# A nanobody against a phage tail terminator-like protein

The surface covered in this study is a set of β-strands and neighboring loops on a phage tail terminator-like protein from Snodgrassella. The strands mix hydrophobic and polar side chains, while the loops contribute prolines, threonines and a methionine, among others. All structures and outcomes here come from a structural model: they are plausible predictions, untested by experiment.

Target sequence: MLFNHISNALEQRLAALPNAPPVYYDNQVPEIPPKGAFFIAKNLPKPTIIDTLDATEIYSGIFSINVYTPAGTGRAMAENYADALHGFFFNKRFNGLLTSTVSCSQGMTTATHYMVNVSIRYQTITE

Starting nanobody: QVQLQESGGGLVQAGGSLRLSCAASGQTSSLDIMGWFRQAPGKEREFVALIILIFGLAYYADSVQGRFTISRDNAETTVYLQMNSLKPEDTAVYYCAAGSGFFFGKPENYDYWGQGTQVTVSS

This is the structural model for those sequences.
Amino acid sequence: MLFNHISNALEQRLAALPNAPPVYYDNQVPEIPPKGAFFIAKNLPKPTIIDTLDATEIYSGIFSINVYTPAGTGRAMAENYADALHGFFFNKRFNGLLTSTVSCSQGMTTATHYMVNVSIRYQTITE
Amino acid sequence: QVQLQESGGGLVQAGGSLRLSCAASGQTSSLDIMGWFRQAPGKEREFVALIILIFGLAYYADSVQGRFTISRDNAETTVYLQMNSLKPEDTAVYYCAAGSGFFFGKPENYDYWGQGTQVTVSS
Repeated sequence: MLFNHISNALEQRLAALPNAPPVYYDNQVPEIPPKGAFFIAKNLPKPTIIDTLDATEIYSGIFSINVYTPAGTGRAMAENYADALHGFFFNKRFNGLLTSTVSCSQGMTTATHYMVNVSIRYQTITE
Repeated sequence: QVQLQESGGGLVQAGGSLRLSCAASGQTSSLDIMGWFRQAPGKEREFVALIILIFGLAYYADSVQGRFTISRDNAETTVYLQMNSLKPEDTAVYYCAAGSGFFFGKPENYDYWGQGTQVTVSS
């Protein structure tokens, strides 16, 4: 199944990130945020399909990773995770996907956590 | 599709309080964030507050920090903005916004918008 494959490929690659904190996906997020660092990851597909007479289809979207770090640790820990995610996904090819660009949002401080969003643009590739 | 319905606006004296509500309906399970923006006449729409729906974690503009509180009702996708110690400069149309994925206090990060509710603070 194409869309299940896309999500699985993105998640499998993220799971292989060295020294990653715990990673949660949409349906497995705990009710109370963990006190340490963690990621929440979500695949946000775009309705981009290039259908041609040769039956080539290209799907694209954003793999969105919210990086949470404890309040008081400052931005350095979140920036280090964002740098690691950038190096791990920027311009990479794996499992029929190209992950092209990686961007990081401004940081956001809440009562318990500092947070940045890391957005990874992907598309399917043929061959 | 998600629909947003604001309520709770009105006229209040400086120093007073109002509570805004935003009820979301439709495909709300896809939402990651909800928030409030405001627009005074002749000004750009500005960020007020957001809440990360999964944990109820809140973030505020500096101008409202300590005076406003954003919260949510987990049983229904409804977000509240409690506005205390209101000032005449808080006078604006307040818009509820919701989105999935990218977040920060920028309007372009929100996919859905309410029609707005007027808040007027008299001196």

Numbering runs sequentially along each chain, not by an antibody scheme. Mutations are always in the nanobody, and the residues they contact belong to the target. Each design is made from, and compared with, the incumbent, the best design so far.

## Tyr59→His + Phe102→Arg + Phe103→Ile

Tyr59 in CDR2 rests on target Met108. In CDR3, Phe102 lies against Ile62 and Ser119, and Phe103 against Met108 and Met115. The triple mutant is a far better predicted binder and becomes the incumbent.

His59 keeps Met108 and hydrogen-bonds to the Thr109 backbone. Arg102 meets Leu44 and hydrogen-bonds to Ser119, while Ile103 adds Asn66 to both methionines. Nearby, nanobody Ile52 gains Tyr68 and Phe55 gains Glu31. These partly polar strands may suit the new side chains better than two phenyl rings, but no mutation can be credited alone.

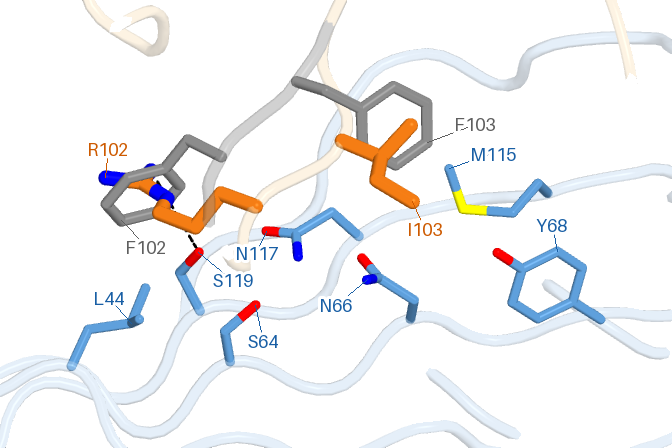
Phe102→Arg + Phe103→Ile near target Leu44, Asn66, Met115 and Ser119, with old side chains gray, new ones orange and target residues blue. These views use one predicted model apiece and draw its polar contacts as dashes; only those that persist from model to model count as bonds in the text.

## Phe55→Pro + Phe104→Tyr

Phe55 in CDR2 covers a largely hydrophobic patch comprising Val29, Glu31, Ile32, Pro33, Phe38, Ile40 and Tyr68. Phe104 in CDR3 touches target Ser105 and Asn117. Predicted binding is much weaker, and the incumbent stays.

No reliable complex emerges. Proline probably cannot replace the ring's broad coverage and may distort the loop, although Tyr104 could also contribute.

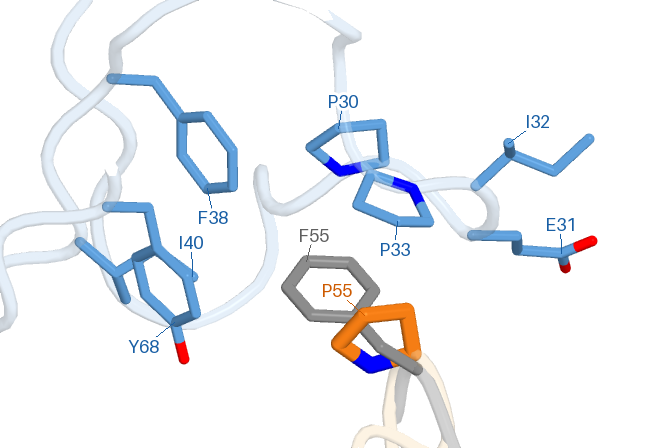
Phe55→Pro, superimposed on the incumbent's pose, beside target Ile32, Pro33, Phe38 and Tyr68.

## Asp32→Ser

Asp32 in CDR1 forms a salt bridge with target Lys42. Its replacement is strongly disfavored by the calculation and is dropped.

The model no longer places the nanobody with confidence. Serine is short and uncharged, so losing the charge pair is the likely cause.

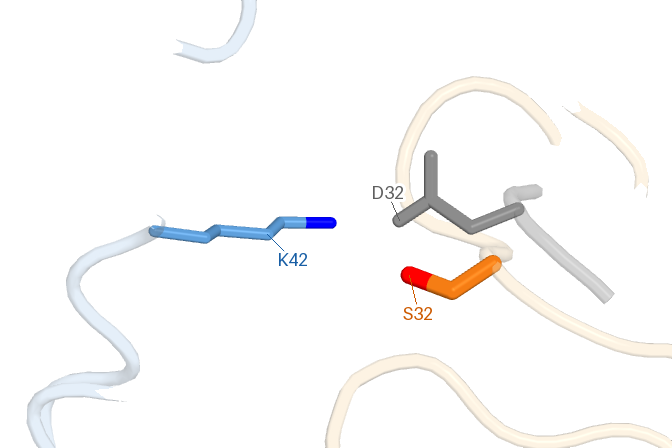
Asp32→Ser beside target Lys42.

## Phe55→Trp + Phe104→Asn

Phe55 again starts on the hydrophobic patch, and Phe104 against target Ser105 and Asn117. This design is predicted to bind better, and both mutations are carried forward.

Trp55 retains most of the patch and hydrogen-bonds to the backbone of Pro30 and Glu31. Asn104 touches Ser105 and Met108, and the backbone of nanobody Ile103 now bonds to Asn66. An indole offers both a broad face and a hydrogen-bond donor, which seems apt for a hydrophobic patch edged by exposed backbone. Its share of the gain cannot be separated from that of Asn104.

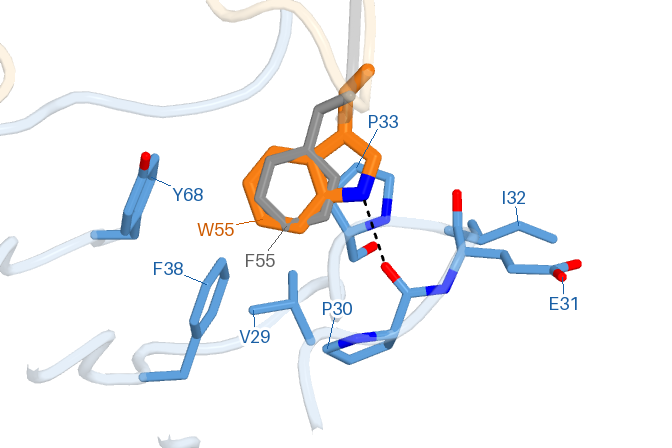
Phe55→Trp among target Val29, Pro30, Glu31, Ile32, Pro33, Phe38 and Tyr68.

## Ile52→Thr + Leu57→Glu + Arg102→Thr

In CDR2, Ile52 contacts target Tyr68 and Leu57 contacts Thr110. Arg102 lies along Leu44 and Asn117 and hydrogen-bonds to Ser119. Together, the mutations are expected to reduce affinity sharply, and none is kept.

The docking becomes uncertain. Making two hydrophobic contacts polar could be responsible, as could losing arginine's reach across the strands.

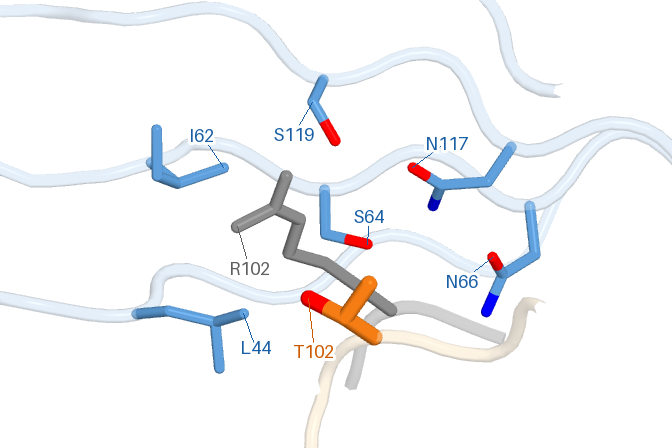
Arg102→Thr, superimposed on the incumbent's pose, near target Leu44, Asn117 and Ser119.

## Ile52→Val

Here Ile52, which leans on target Tyr68, loses just one carbon. The calculation favors the change, making this the new incumbent.

Val52 contacts Met115 instead. Elsewhere in the nanobody, Leu57 takes up Tyr68, Ser100 hydrogen-bonds to Lys42, and Ile103 gains contact with Met108. A smaller side chain that remains hydrophobic apparently lets its neighbors settle more closely.

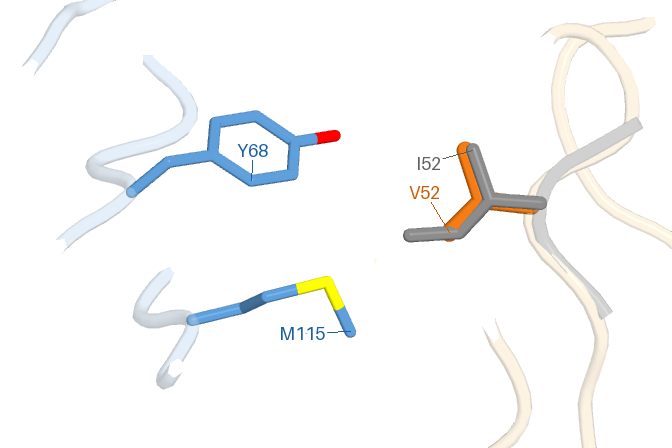
Ile52→Val with target Tyr68 and Met115.

## Trp55→Phe + Gly101→Asp + Ile103→Phe

Trp55 spans the hydrophobic patch and bonds to its backbone rim. In CDR3, the Gly101 backbone hydrogen-bonds to target Ser64 and Asn66. Ile103 also bonds to Asn66 through its backbone, while fitting against Met108 and Met115. The result is a much poorer predicted binder and is set aside.

No dependable pose is found. Phenylalanine lacks the indole's donor, but it occupied both 55 and 103 in the starting complex. That casts some suspicion on Asp101, without isolating it.

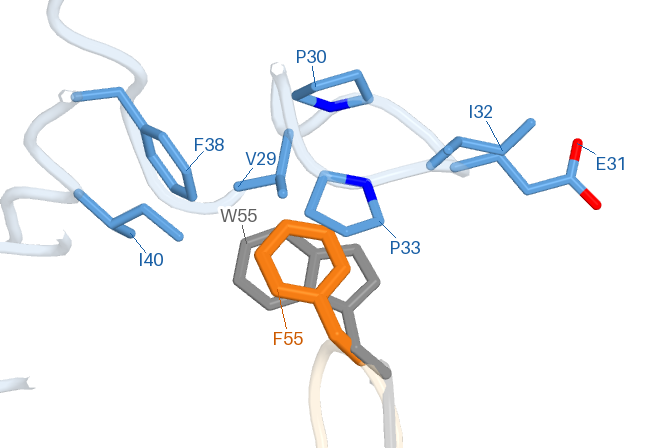
Trp55→Phe near target Pro30, Glu31, Ile32 and Phe38.

## Trp55→Gln + Leu57→Ser + Ile103→Val

All three original side chains make nonpolar contacts with the target: Trp55 on its patch, Leu57 on Tyr68 and Thr110, and Ile103 on the methionines. Predicted binding is far weaker, so the incumbent stands.

The model cannot settle on an arrangement. Every replacement is smaller and two are polar, so the combined loss of hydrophobic surface is a plausible explanation.

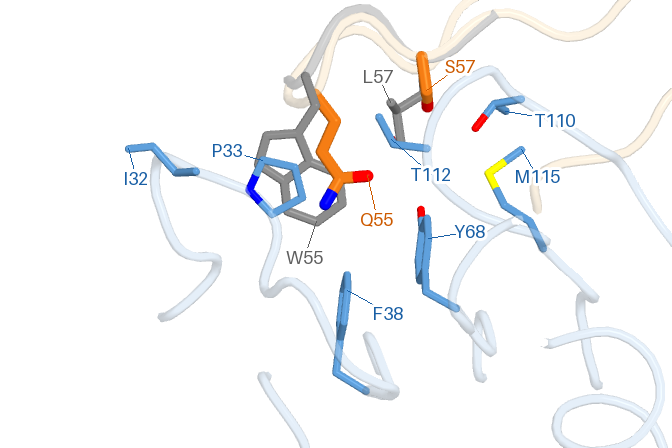
Trp55→Gln + Leu57→Ser, superimposed on the incumbent's pose, near target Ile32, Phe38, Tyr68 and Thr110.

## Ile54→Pro + Ile103→Thr

Ile54 in CDR2 touches target Val29, and Ile103 sits against Asn66, Met108 and Met115. The pair is heavily disfavored by the calculation and is not retained.

Again, the binding mode is unresolved. Proline may strain CDR2 next to Trp55, or threonine may be too small and polar for the methionines.

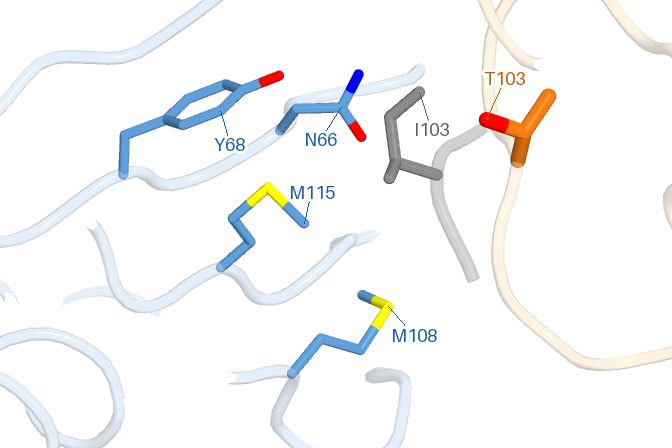
Ile103→Thr, superimposed on the incumbent's pose, beside target Asn66, Tyr68, Met108 and Met115.

## Ile103→Phe

Ile103, with its backbone bond to target Asn66 and its methionine contacts, now changes alone. The mutant is predicted to bind much worse, and isoleucine stays.

Phe103 still touches Asn66 and both methionines, and even adds Tyr68. However, its backbone bond disappears, as does the bond from nanobody Ser100 to Lys42. The larger ring probably displaces CDR3. This mutation may therefore account for much of the loss seen when it accompanied Phe55 and Asp101.

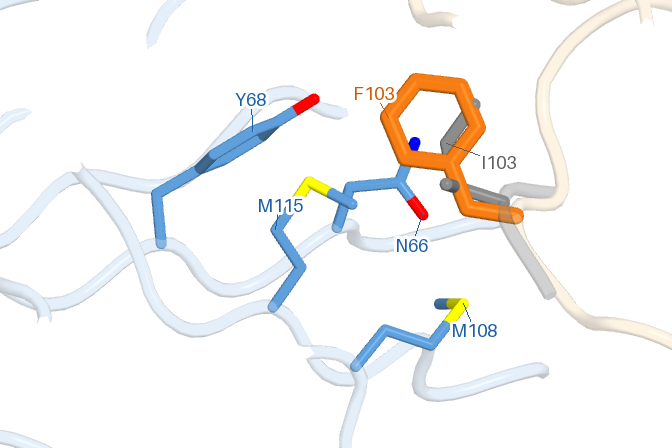
Ile103→Phe among target Asn66, Tyr68, Met108 and Met115.

## Ile103→Arg + Gly105→Thr

Ile103 occupies the site by the methionines, whereas nanobody Gly105 in CDR3 only grazes target Met108. A large reduction in affinity is expected, and the incumbent is unchanged.

The complex has no trustworthy geometry. A long, charged arginine seems ill suited to this site, though threonine might also restrict a loop shape that glycine allows.

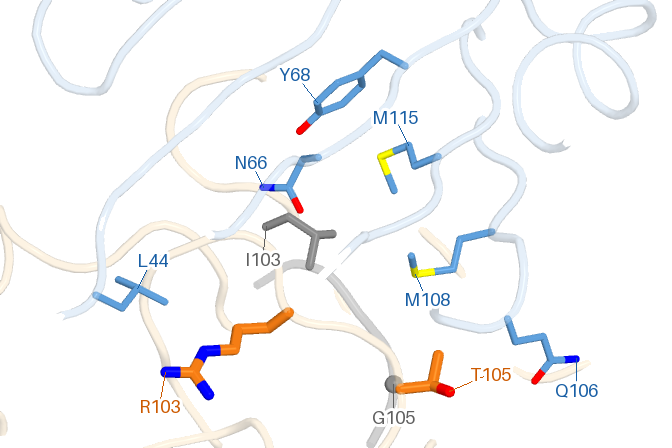
Ile103→Arg + Gly105→Thr, superimposed on the incumbent's pose, near target Asn66, Gln106, Met108 and Met115.

## Ile54→Leu + Gly101→Arg

Ile54 rests on target Val29, and Gly101 lies close enough to the strands for backbone bonds with Ser64 and Asn66. This design is a far poorer predicted binder and is discarded.

Its placement is unreliable. Leucine is a conservative exchange, so the likelier cause is arginine, which demands room and brings positive charge near target Lys42.

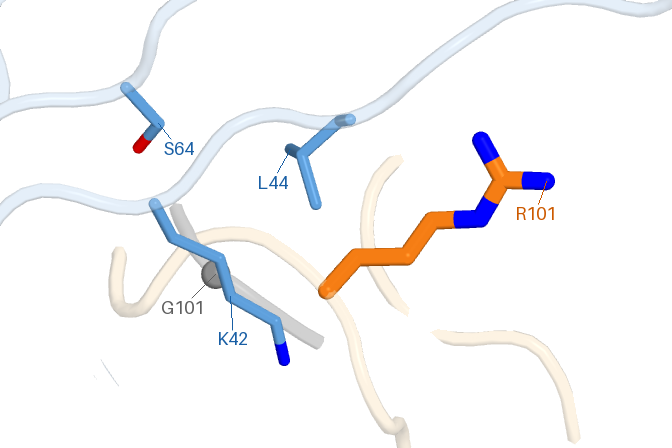
Gly101→Arg near target Lys42, Leu44 and Ser64.

## His59→Tyr

His59 contacts target Met108 and hydrogen-bonds to the Thr109 backbone. With tyrosine restored, predicted binding is about the same, and the incumbent keeps its histidine.

Tyr59 preserves the Met108 contact without the hydrogen bond. Either ring seems sufficient, suggesting that the first design's gain came mainly from its CDR3 mutations, although the surrounding residues have since changed.

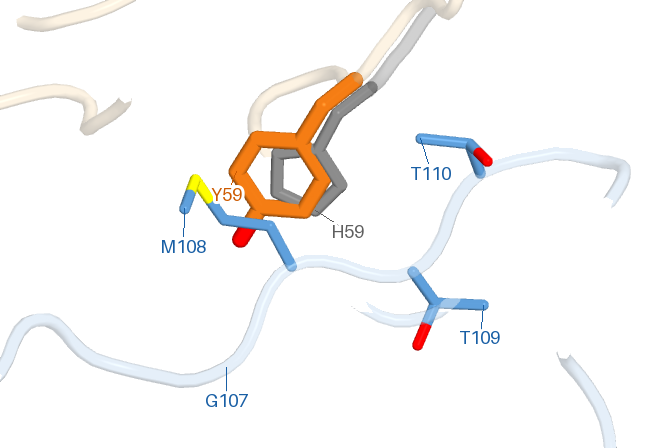
His59→Tyr beside target Gly107, Met108, Thr109 and Thr110.

## Gly101→Tyr + Arg102→Trp

Gly101 bonds through its backbone to target Ser64 and Asn66, while Arg102 extends over Leu44 and Asn117. The calculation strongly disfavors the double mutant, which goes no further.

No convincing pose is obtained. Two adjacent bulky rings probably keep CDR3 from approaching the strands, but their separate effects are unknown.

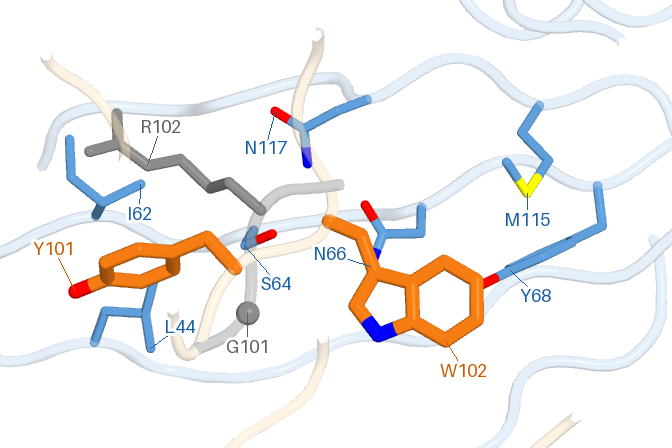
Gly101→Tyr + Arg102→Trp, superimposed on the incumbent's pose, near target Leu44, Ser64, Asn66 and Asn117.

## Gly101→Ser

Gly101, hydrogen-bonded to target Ser64 and Asn66, receives only a small side chain. The design is predicted to bind far worse, so glycine remains.

Ser101 touches Lys42 and Leu44 and keeps the Asn66 bond, but loses the one to Ser64. Nanobody Leu50 gains Met108, while Leu57 leaves Tyr68 and Ser100 loses its bond to Lys42. Even serine appears to shift the interface, implying a need for glycine's minimal size or backbone freedom. That also fits the designs carrying Asp, Arg or Tyr here.

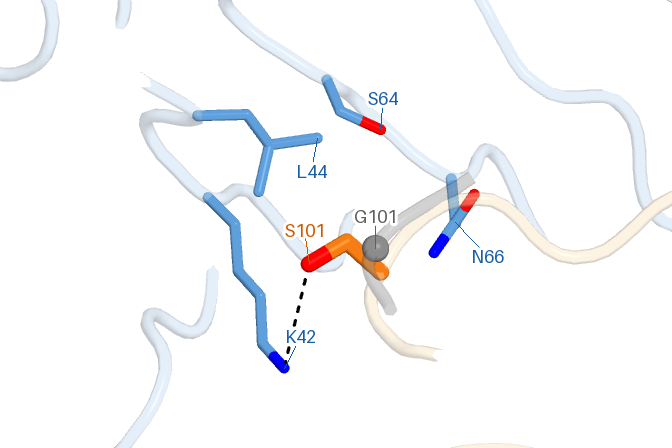
Gly101→Ser among target Lys42, Leu44, Ser64 and Asn66.

## What this target wants from a binder

The best design carries Ile52→Val + Phe55→Trp + Tyr59→His + Phe102→Arg + Phe103→Ile + Phe104→Asn. It is a far better predicted binder than the starting nanobody, with a confidently modelled interface.

Best design: QVQLQESGGGLVQAGGSLRLSCAASGQTSSLDIMGWFRQAPGKEREFVALIVLIWGLAHYADSVQGRFTISRDNAETTVYLQMNSLKPEDTAVYYCAAGSGRINGKPENYDYWGQGTQVTVSS

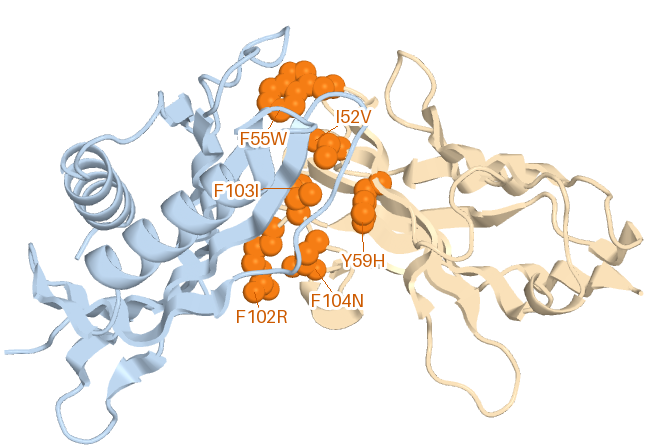
The whole final complex, with the target pale blue, the nanobody pale orange and side chains that differ from the start as orange spheres.

The predictions favor an acidic residue at nanobody position 32 to pair with target Lys42, which Ser100 also engages. In CDR2, they favor compact, hydrophobic valine at 52 and a large aromatic at 55, where tryptophan covers the patch around Ile32 and Phe38 and bonds to its rim. Ile54 and Leu57 supply flanking nonpolar contacts, though neither is tested alone. Position 59 accepts histidine or tyrosine against Met108.

In CDR3, the model prefers glycine at 101 and isoleucine at 103, whose backbones hydrogen-bond to the strands at Ser64 and Asn66 while the isoleucine side chain meets the methionines. Arg102 and Asn104 suit their partly polar surroundings, but gain support only in combination with other mutations.

The clearest things to avoid are removing the charge at 32, adding a side chain at 101 and placing a bulky ring at 103. Combinations that introduce proline into CDR2 or make its hydrophobic contacts polar are also disfavored. Extra packing is not expected to help when it costs CDR3 its hydrogen bonds.